The target is a bacterial molybdenum cofactor carrier. Its binding site consists of an exposed strand, the neighbouring helices and a loop, and the design is a 63-residue minibinder.

Target sequence: MRTLARVISGGQTGVDQAALWAARDCGLAIGGWCPPGRGCDSGVIPLEFPLQETEHERSPDAPDVPRSQRTEWNVRDSDATLVIRSGKASHSDAATEEAATEEEPDLGTDWAVQCAARYERPLQVCDVGDPNAKEKIQQWLAGLPIRTLNVAGPGESTAPGIGRRAYELLRRVFEESDKRREGNGR

Starting binder sequence: MVRIRVQRAASGRLQALVVIEDDNGRAHAALLPVDSDDDDPDDDVRRRLRRKGRRYARERLAR

Predicted structure:
Amino acid sequence: MRTLARVISGGQTGVDQAALWAARDCGLAIGGWCPPGRGCDSGVIPLEFPLQETEHERSPDAPDVPRSQRTEWNVRDSDATLVIRSGKASHSDAATEEAATEEEPDLGTDWAVQCAARYERPLQVCDVGDPNAKEKIQQWLAGLPIRTLNVAGPGESTAPGIGRRAYELLRRVFEESDKRREGNGR
Amino acid sequence: MVRIRVQRAASGRLQALVVIEDDNGRAHAALLPVDSDDDDPDDDVRRRLRRKGRRYARERLAR
């Protein structure tokens, strides 16, 4: 049974805005923290997103990571974090491999993962191209008491086309959750 | 899948970020500190943190 009621993000182009549009279009509440000035790569975050500005752009615990305070506060103020990735990480059997040399790490995504560890929030990771992504996310949402979901991932400037792909995926994830309620009648 | 990354915290100390993903995309992340305050060379500390991270991941996956 889905308990999801609200989706939050940082309002950046790409995954962040896709999550807010998909959630709103499926009747979920939306919100989140954004940087001071409501900046994103395309200019100003659309005003219809009811985001709150953080006091500072950078977290004291991650001063070298752009927009790190809003990222931290969105993890803190959610029950769980979903990370959507634009591509496949190179597989390695070695547990000692540093990701920076085989795949370009997204500093913001890595910071969100660290925040999930710090705040002990459940974490789901999804490659947007995984044909099973919808089912994996839906099972994760159904298996945990997640009322407020934070969504993180790359921006459109880093991963062109990611916004459309994330929107289509998340639209199906959120629509299917509503359908399960209707199917339980008999 | 296990990913271990040795990084420098804001305090200036090295730490290991361990991320464990299952086949369904559920992930667990942990930050592991150094065991002591000694001033060993960074390369030695990184080696110890990687070993600590591997042990942590093996123990978590055995559950």

At the start, binder G25 and A27 pair through their backbones with target V125 and L123. Binder R5 and E21 form salt bridges with target D110 and R85, while binder Q7, L17, A29 and L31 face the target helix bearing Q114 and A117.

All structures and outcomes here are computed, and none has been confirmed by experiment. Each round makes substitutions in the parent, the best binder so far.

## Round 1

After P to D at position 33 and R to Y at position 60, does the binder hold the target more or less avidly? Apparently neither: predicted binding is about the same, and the parent stays. Neither position, in a loop and the helix respectively, touches the target steadily before or after. Binder A10 gains contact with target P63, to no evident benefit.

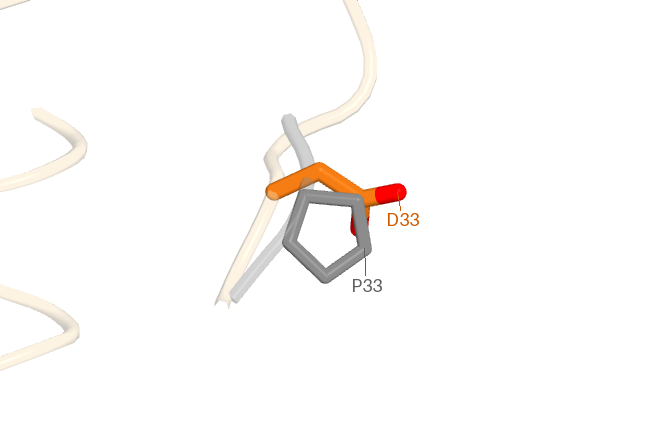
P to D at position 33, with the old binder laid onto the new pose and no target residue near enough to draw; close-ups show old side chains gray, new ones orange and target residues blue. In every panel, a dashed line is a polar contact in that particular model; some don't hold up in repeat predictions, and the text doesn't count them.

## Round 2

Do V to A at position 6 and A to G at position 29 compromise recognition? Yes, severely, in the prediction. The variant cannot be placed reliably and is dropped. Glycine removes the methyl group that rests against target A117 and generally destabilizes strands. Binder V6 has no steady target contact, but shrinking it may weaken the fold.

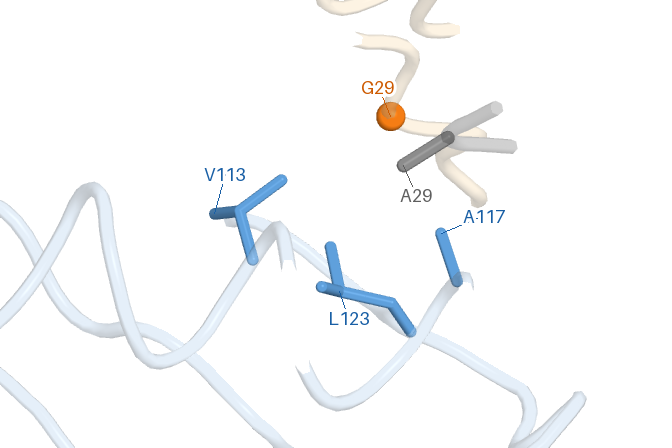
A to G at position 29, with target V113, A117 and L123.

## Round 3

Can I order R to K at position 3 with E to Y at position 21 without worrying about binding? No, predicted binding falls sharply, with no dependable pose, so the parent stays. Binder R3 only grazes the target. Binder E21, on the second strand, pairs with target R85 and lies against V125, so losing its charge is the likelier cause.

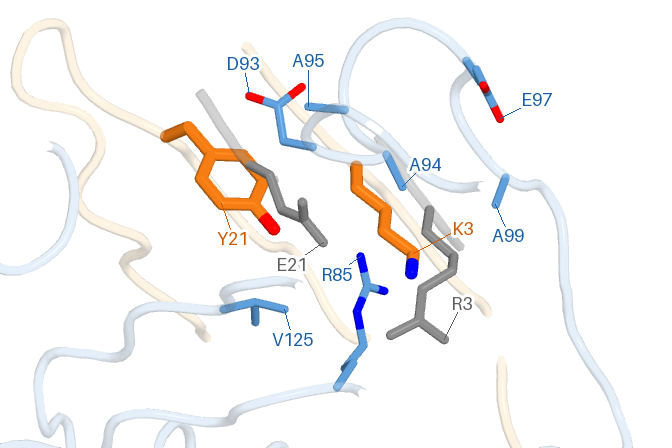
R to K at position 3 and E to Y at position 21, with target residues including R85 and V125.

## Round 4

Would E to S at position 21 and R to H at position 46 strengthen the grip? No, the modelled grip weakens, and the parent stays. The pose is uncertain. Binder R46, in the helix, has no steady target contact, whereas serine at 21 is too short and uncharged to replace the salt bridge to target R85.

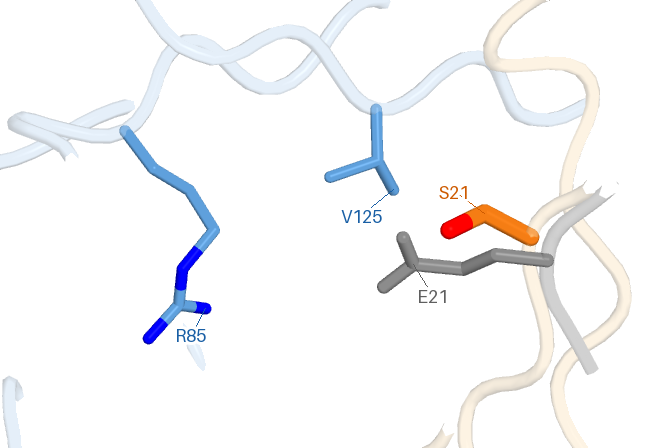
E to S at position 21, with target R85 and V125.

## Round 5

Is Q to M at position 7 with L to I at position 31 an improvement or a regression? A predicted improvement, and it becomes the parent. Binder M7 trades a hydrogen bond to target Q114 for close contact with D110 and Q114. Binder I31 touches target A117 and R118 as well as Q114, the leucine's partner. Binder Q15 gains a hydrogen bond to target Q114, and binder R5 adds packing against target D110. Fuller nonpolar coverage of the helix probably helps, though neither substitution can be credited alone.

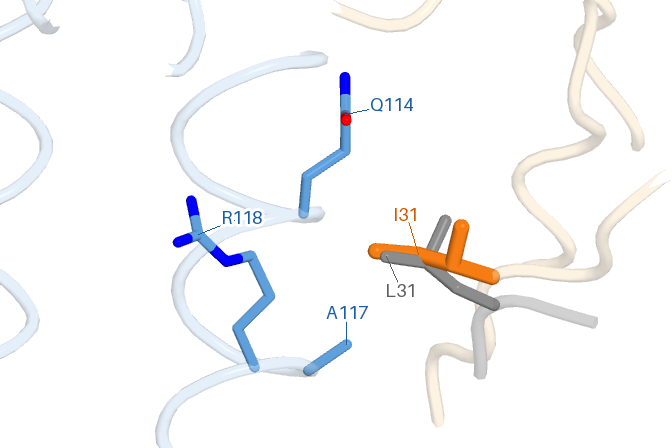
L to I at position 31, with target Q114, A117 and R118.

## Round 6

Do V to N at position 2, E to F at 21, A to E at 29 and R to H at 46 undermine the parent? Yes, predicted binding is far worse, no convincing pose emerges, and all are discarded. Phenylalanine cannot form the salt bridge to target R85, and glutamate at 29 brings charge toward the nonpolar target V113, A117 and L123. Either could be responsible; binder positions 2 and 46 have little or no target contact.

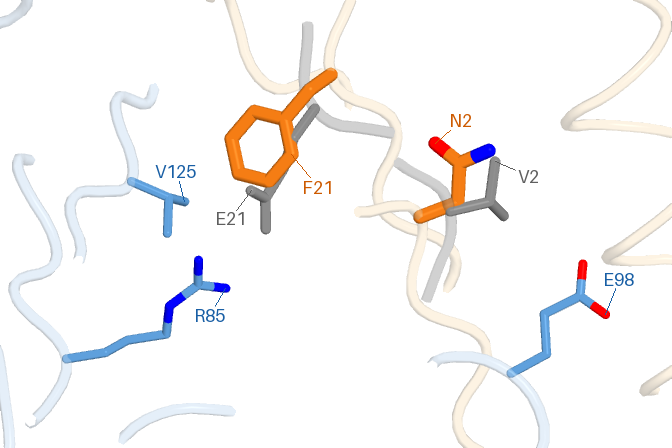
E to F at position 21 and V to N at position 2, laid onto the earlier pose, with target R85, E98 and V125.

## Round 7

After R to K at position 3, I to R at 4, P to D at 33 and G to A at 53, is binding more or less avid? More avid, the prediction suggests, and this is the new parent. The contacts do not explain why. Binder K3 remains near the like-charged target R85 and loses contact with T101, while the other substituted positions have no steady contacts. The round 5 gains at binder R5 and Q15 also disappear. Alanine may stabilize the binder's helix, but that is untested.

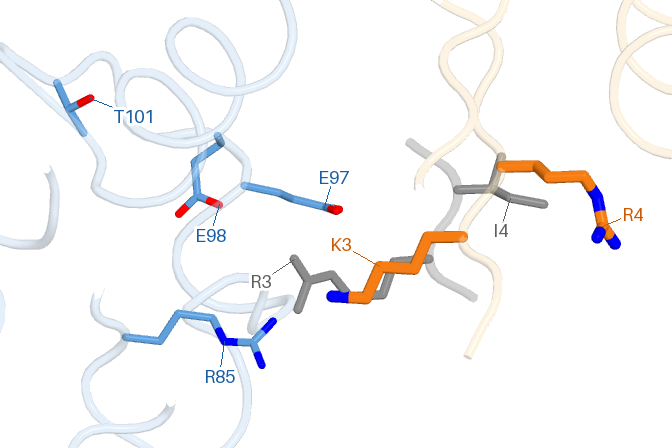
R to K at position 3 and I to R at position 4, with target R85, E97, E98 and T101.

## Round 8

Do K to R at position 3 and A to E at position 10 compromise recognition? Yes, computed recognition suffers greatly, so the parent stays. Position 3 sits near target R85 either way, and earlier parents tolerated arginine there. Binder E10 keeps the alanine's loop contacts with target D61 and P63, but may crowd them and places one acid beside another.

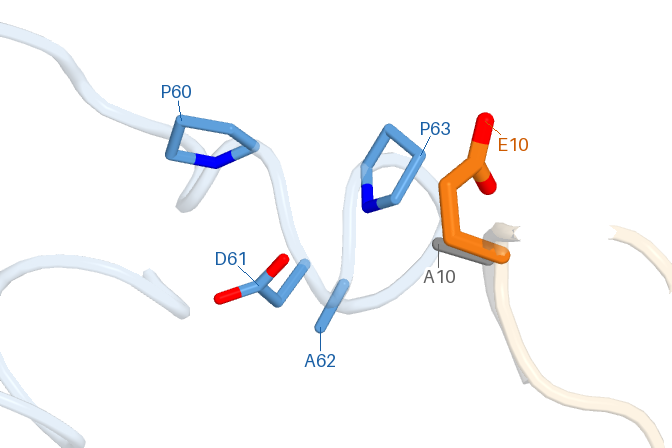
A to E at position 10, with target P60, D61, A62 and P63.

## Round 9

Can I safely order R to M at position 5 with D to N at position 23? No, binding is expected to drop steeply, with no trustworthy pose, and neither is kept. Methionine cannot form the salt bridge to target D110. Binder D23 bonds to target K136 through backbone, which asparagine could preserve, so position 5 is the stronger suspect.

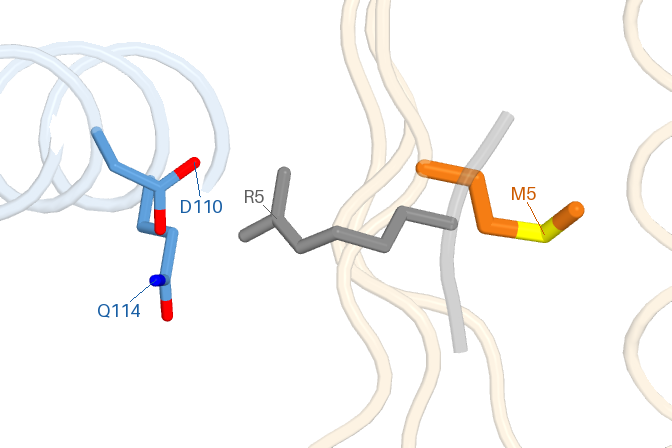
R to M at position 5, laid onto the earlier pose, with target D110 and Q114.

## Round 10

Would R to E at position 5, A to G at 10, E to D at 21 and R to L at 26 strengthen the grip? No, the predicted grip is much weaker and the pose unresolved, so the parent stays. Binder E5 would repel target D110, and binder D21 may fall short of target R85. The other substitutions alter side chains that meet target D61, P63 and W140. The blame cannot be divided.

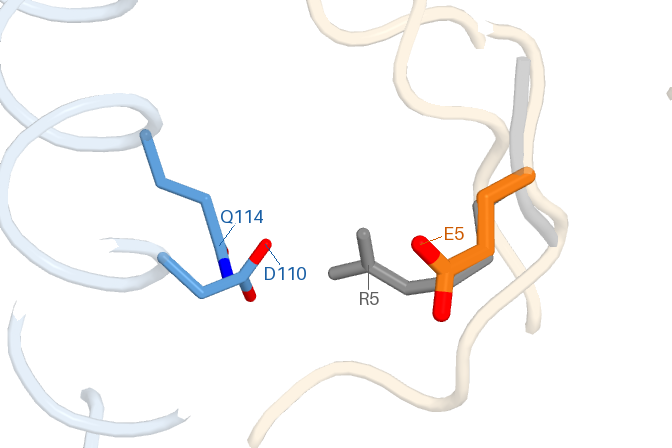
R to E at position 5, laid onto the earlier pose, with target D110 and Q114.

## Round 11

Is R to L at position 5, with G to W at 25, A to S at 29 and I to D at 31, an improvement or a regression? A large predicted regression, lacking a reliable pose, and it is discarded. Leucine cannot pair with target D110, and tryptophan may obstruct backbone pairing with target V125. Serine and aspartate put polar groups where nonpolar ones meet target A117.

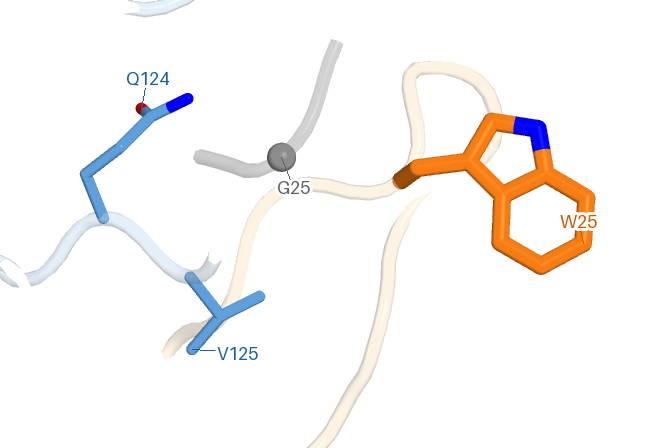
G to W at position 25, laid onto the earlier pose, with target Q124 and V125.

## Round 12

Do S to D at position 11 and R to Y at position 60 undermine the parent? No, they are predicted to build on it, and both carry forward. Neither position touches the target steadily before or after, so the contacts offer no explanation. Binder Y60 accompanied no gain in round 1, which hints at binder D11, but the parent has since changed.

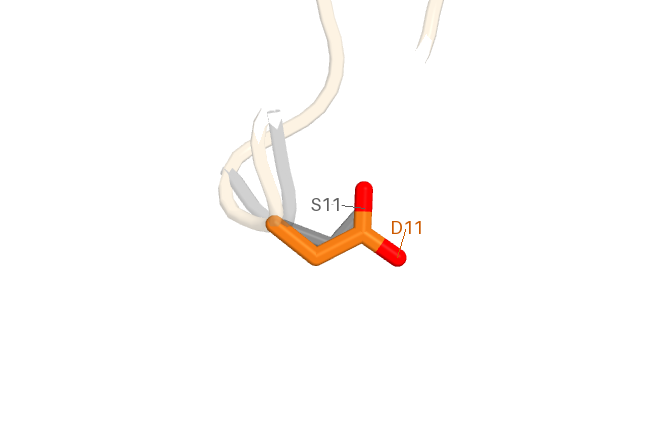
S to D at position 11, with no target residue near enough to draw.

## Round 13

After E to W at position 21 and I to E at position 31, is binding more or less avid? Far less avid, by the prediction, and the parent stays. No clear pose forms. Tryptophan gives up the charge that matches target R85, while glutamate replaces the nonpolar side chain covering target Q114, A117 and R118.

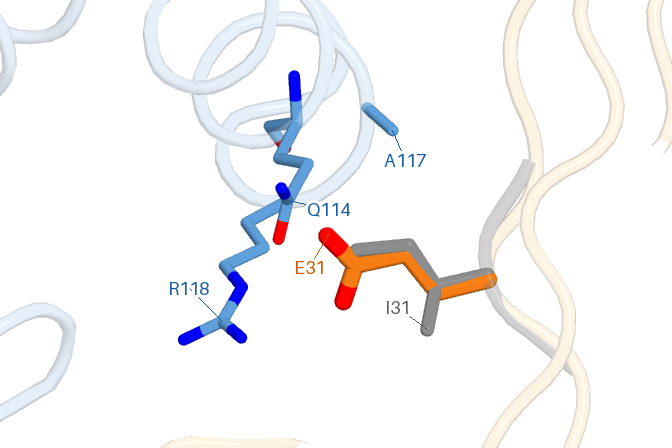
I to E at position 31, laid onto the earlier pose, with target Q114, A117 and R118.

## Round 14

Do R to H at position 5 and A to R at position 10 compromise recognition? Yes, predicted recognition falls heavily, and neither is kept. Binder H5 touches target P105 but offers D110 a hydrogen bond in place of the salt bridge. Binder R10 gains a salt bridge to target D61 and shifts from P63 to P60. Binder L17 gains contact with target V113, while binder A29 loses target A117. The new contacts apparently fail to offset those lost.

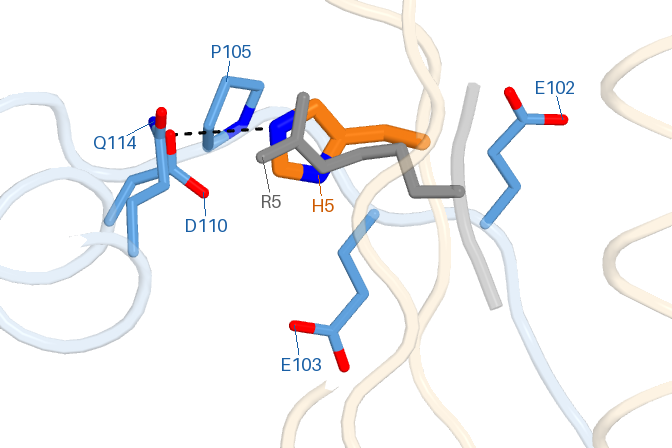
R to H at position 5, with target E102, E103, P105, D110 and Q114.

## Round 15

Can I order N to Y at position 24 with I to F at position 31 without risking binding? No, expected binding is far poorer and the pose uncertain, so the parent stays. Tyrosine may disturb the loop where binder N24 makes a backbone hydrogen bond with target Q124. Phenylalanine is nonpolar but may be too bulky against the target helix.

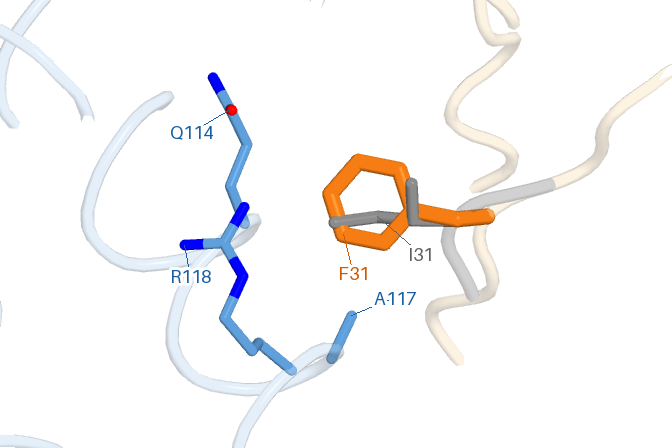
I to F at position 31, with target Q114, A117 and R118.

## What the target wants

The best design is the round 12 variant, which also carries the substitutions from rounds 5 and 7. It has a confidently modelled interface and far better predicted binding than the start.

Final binder sequence: MVKRRVMRAADGRLQALVVIEDDNGRAHAAILDVDSDDDDPDDDVRRRLRRKARRYAREYLAR

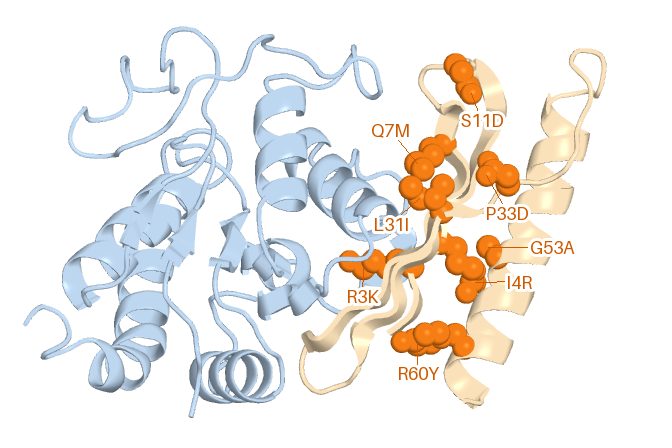
The final complex, with the target pale blue, the binder pale orange and side chains that differ from the start as orange spheres.

Every round combines substitutions, so preferences at single positions are inferences. The predictions favor keeping binder R5 opposite target D110 and binder E21 opposite target R85; every variant replacing either fares worse. They also favor preserving binder residues 23 to 27, which supply backbone hydrogen bonds around the target strand and contact with target W140.

Against the target helix, the predictions favor moderately sized nonpolar side chains at binder M7, L17 and I31, with a small alanine at 29. Alanine also suits binder position 10, beside target D61 and P63. They disfavor bulk at binder positions 10, 24 and 25, glycine or polar groups at 29, and acids or an aromatic ring at 31.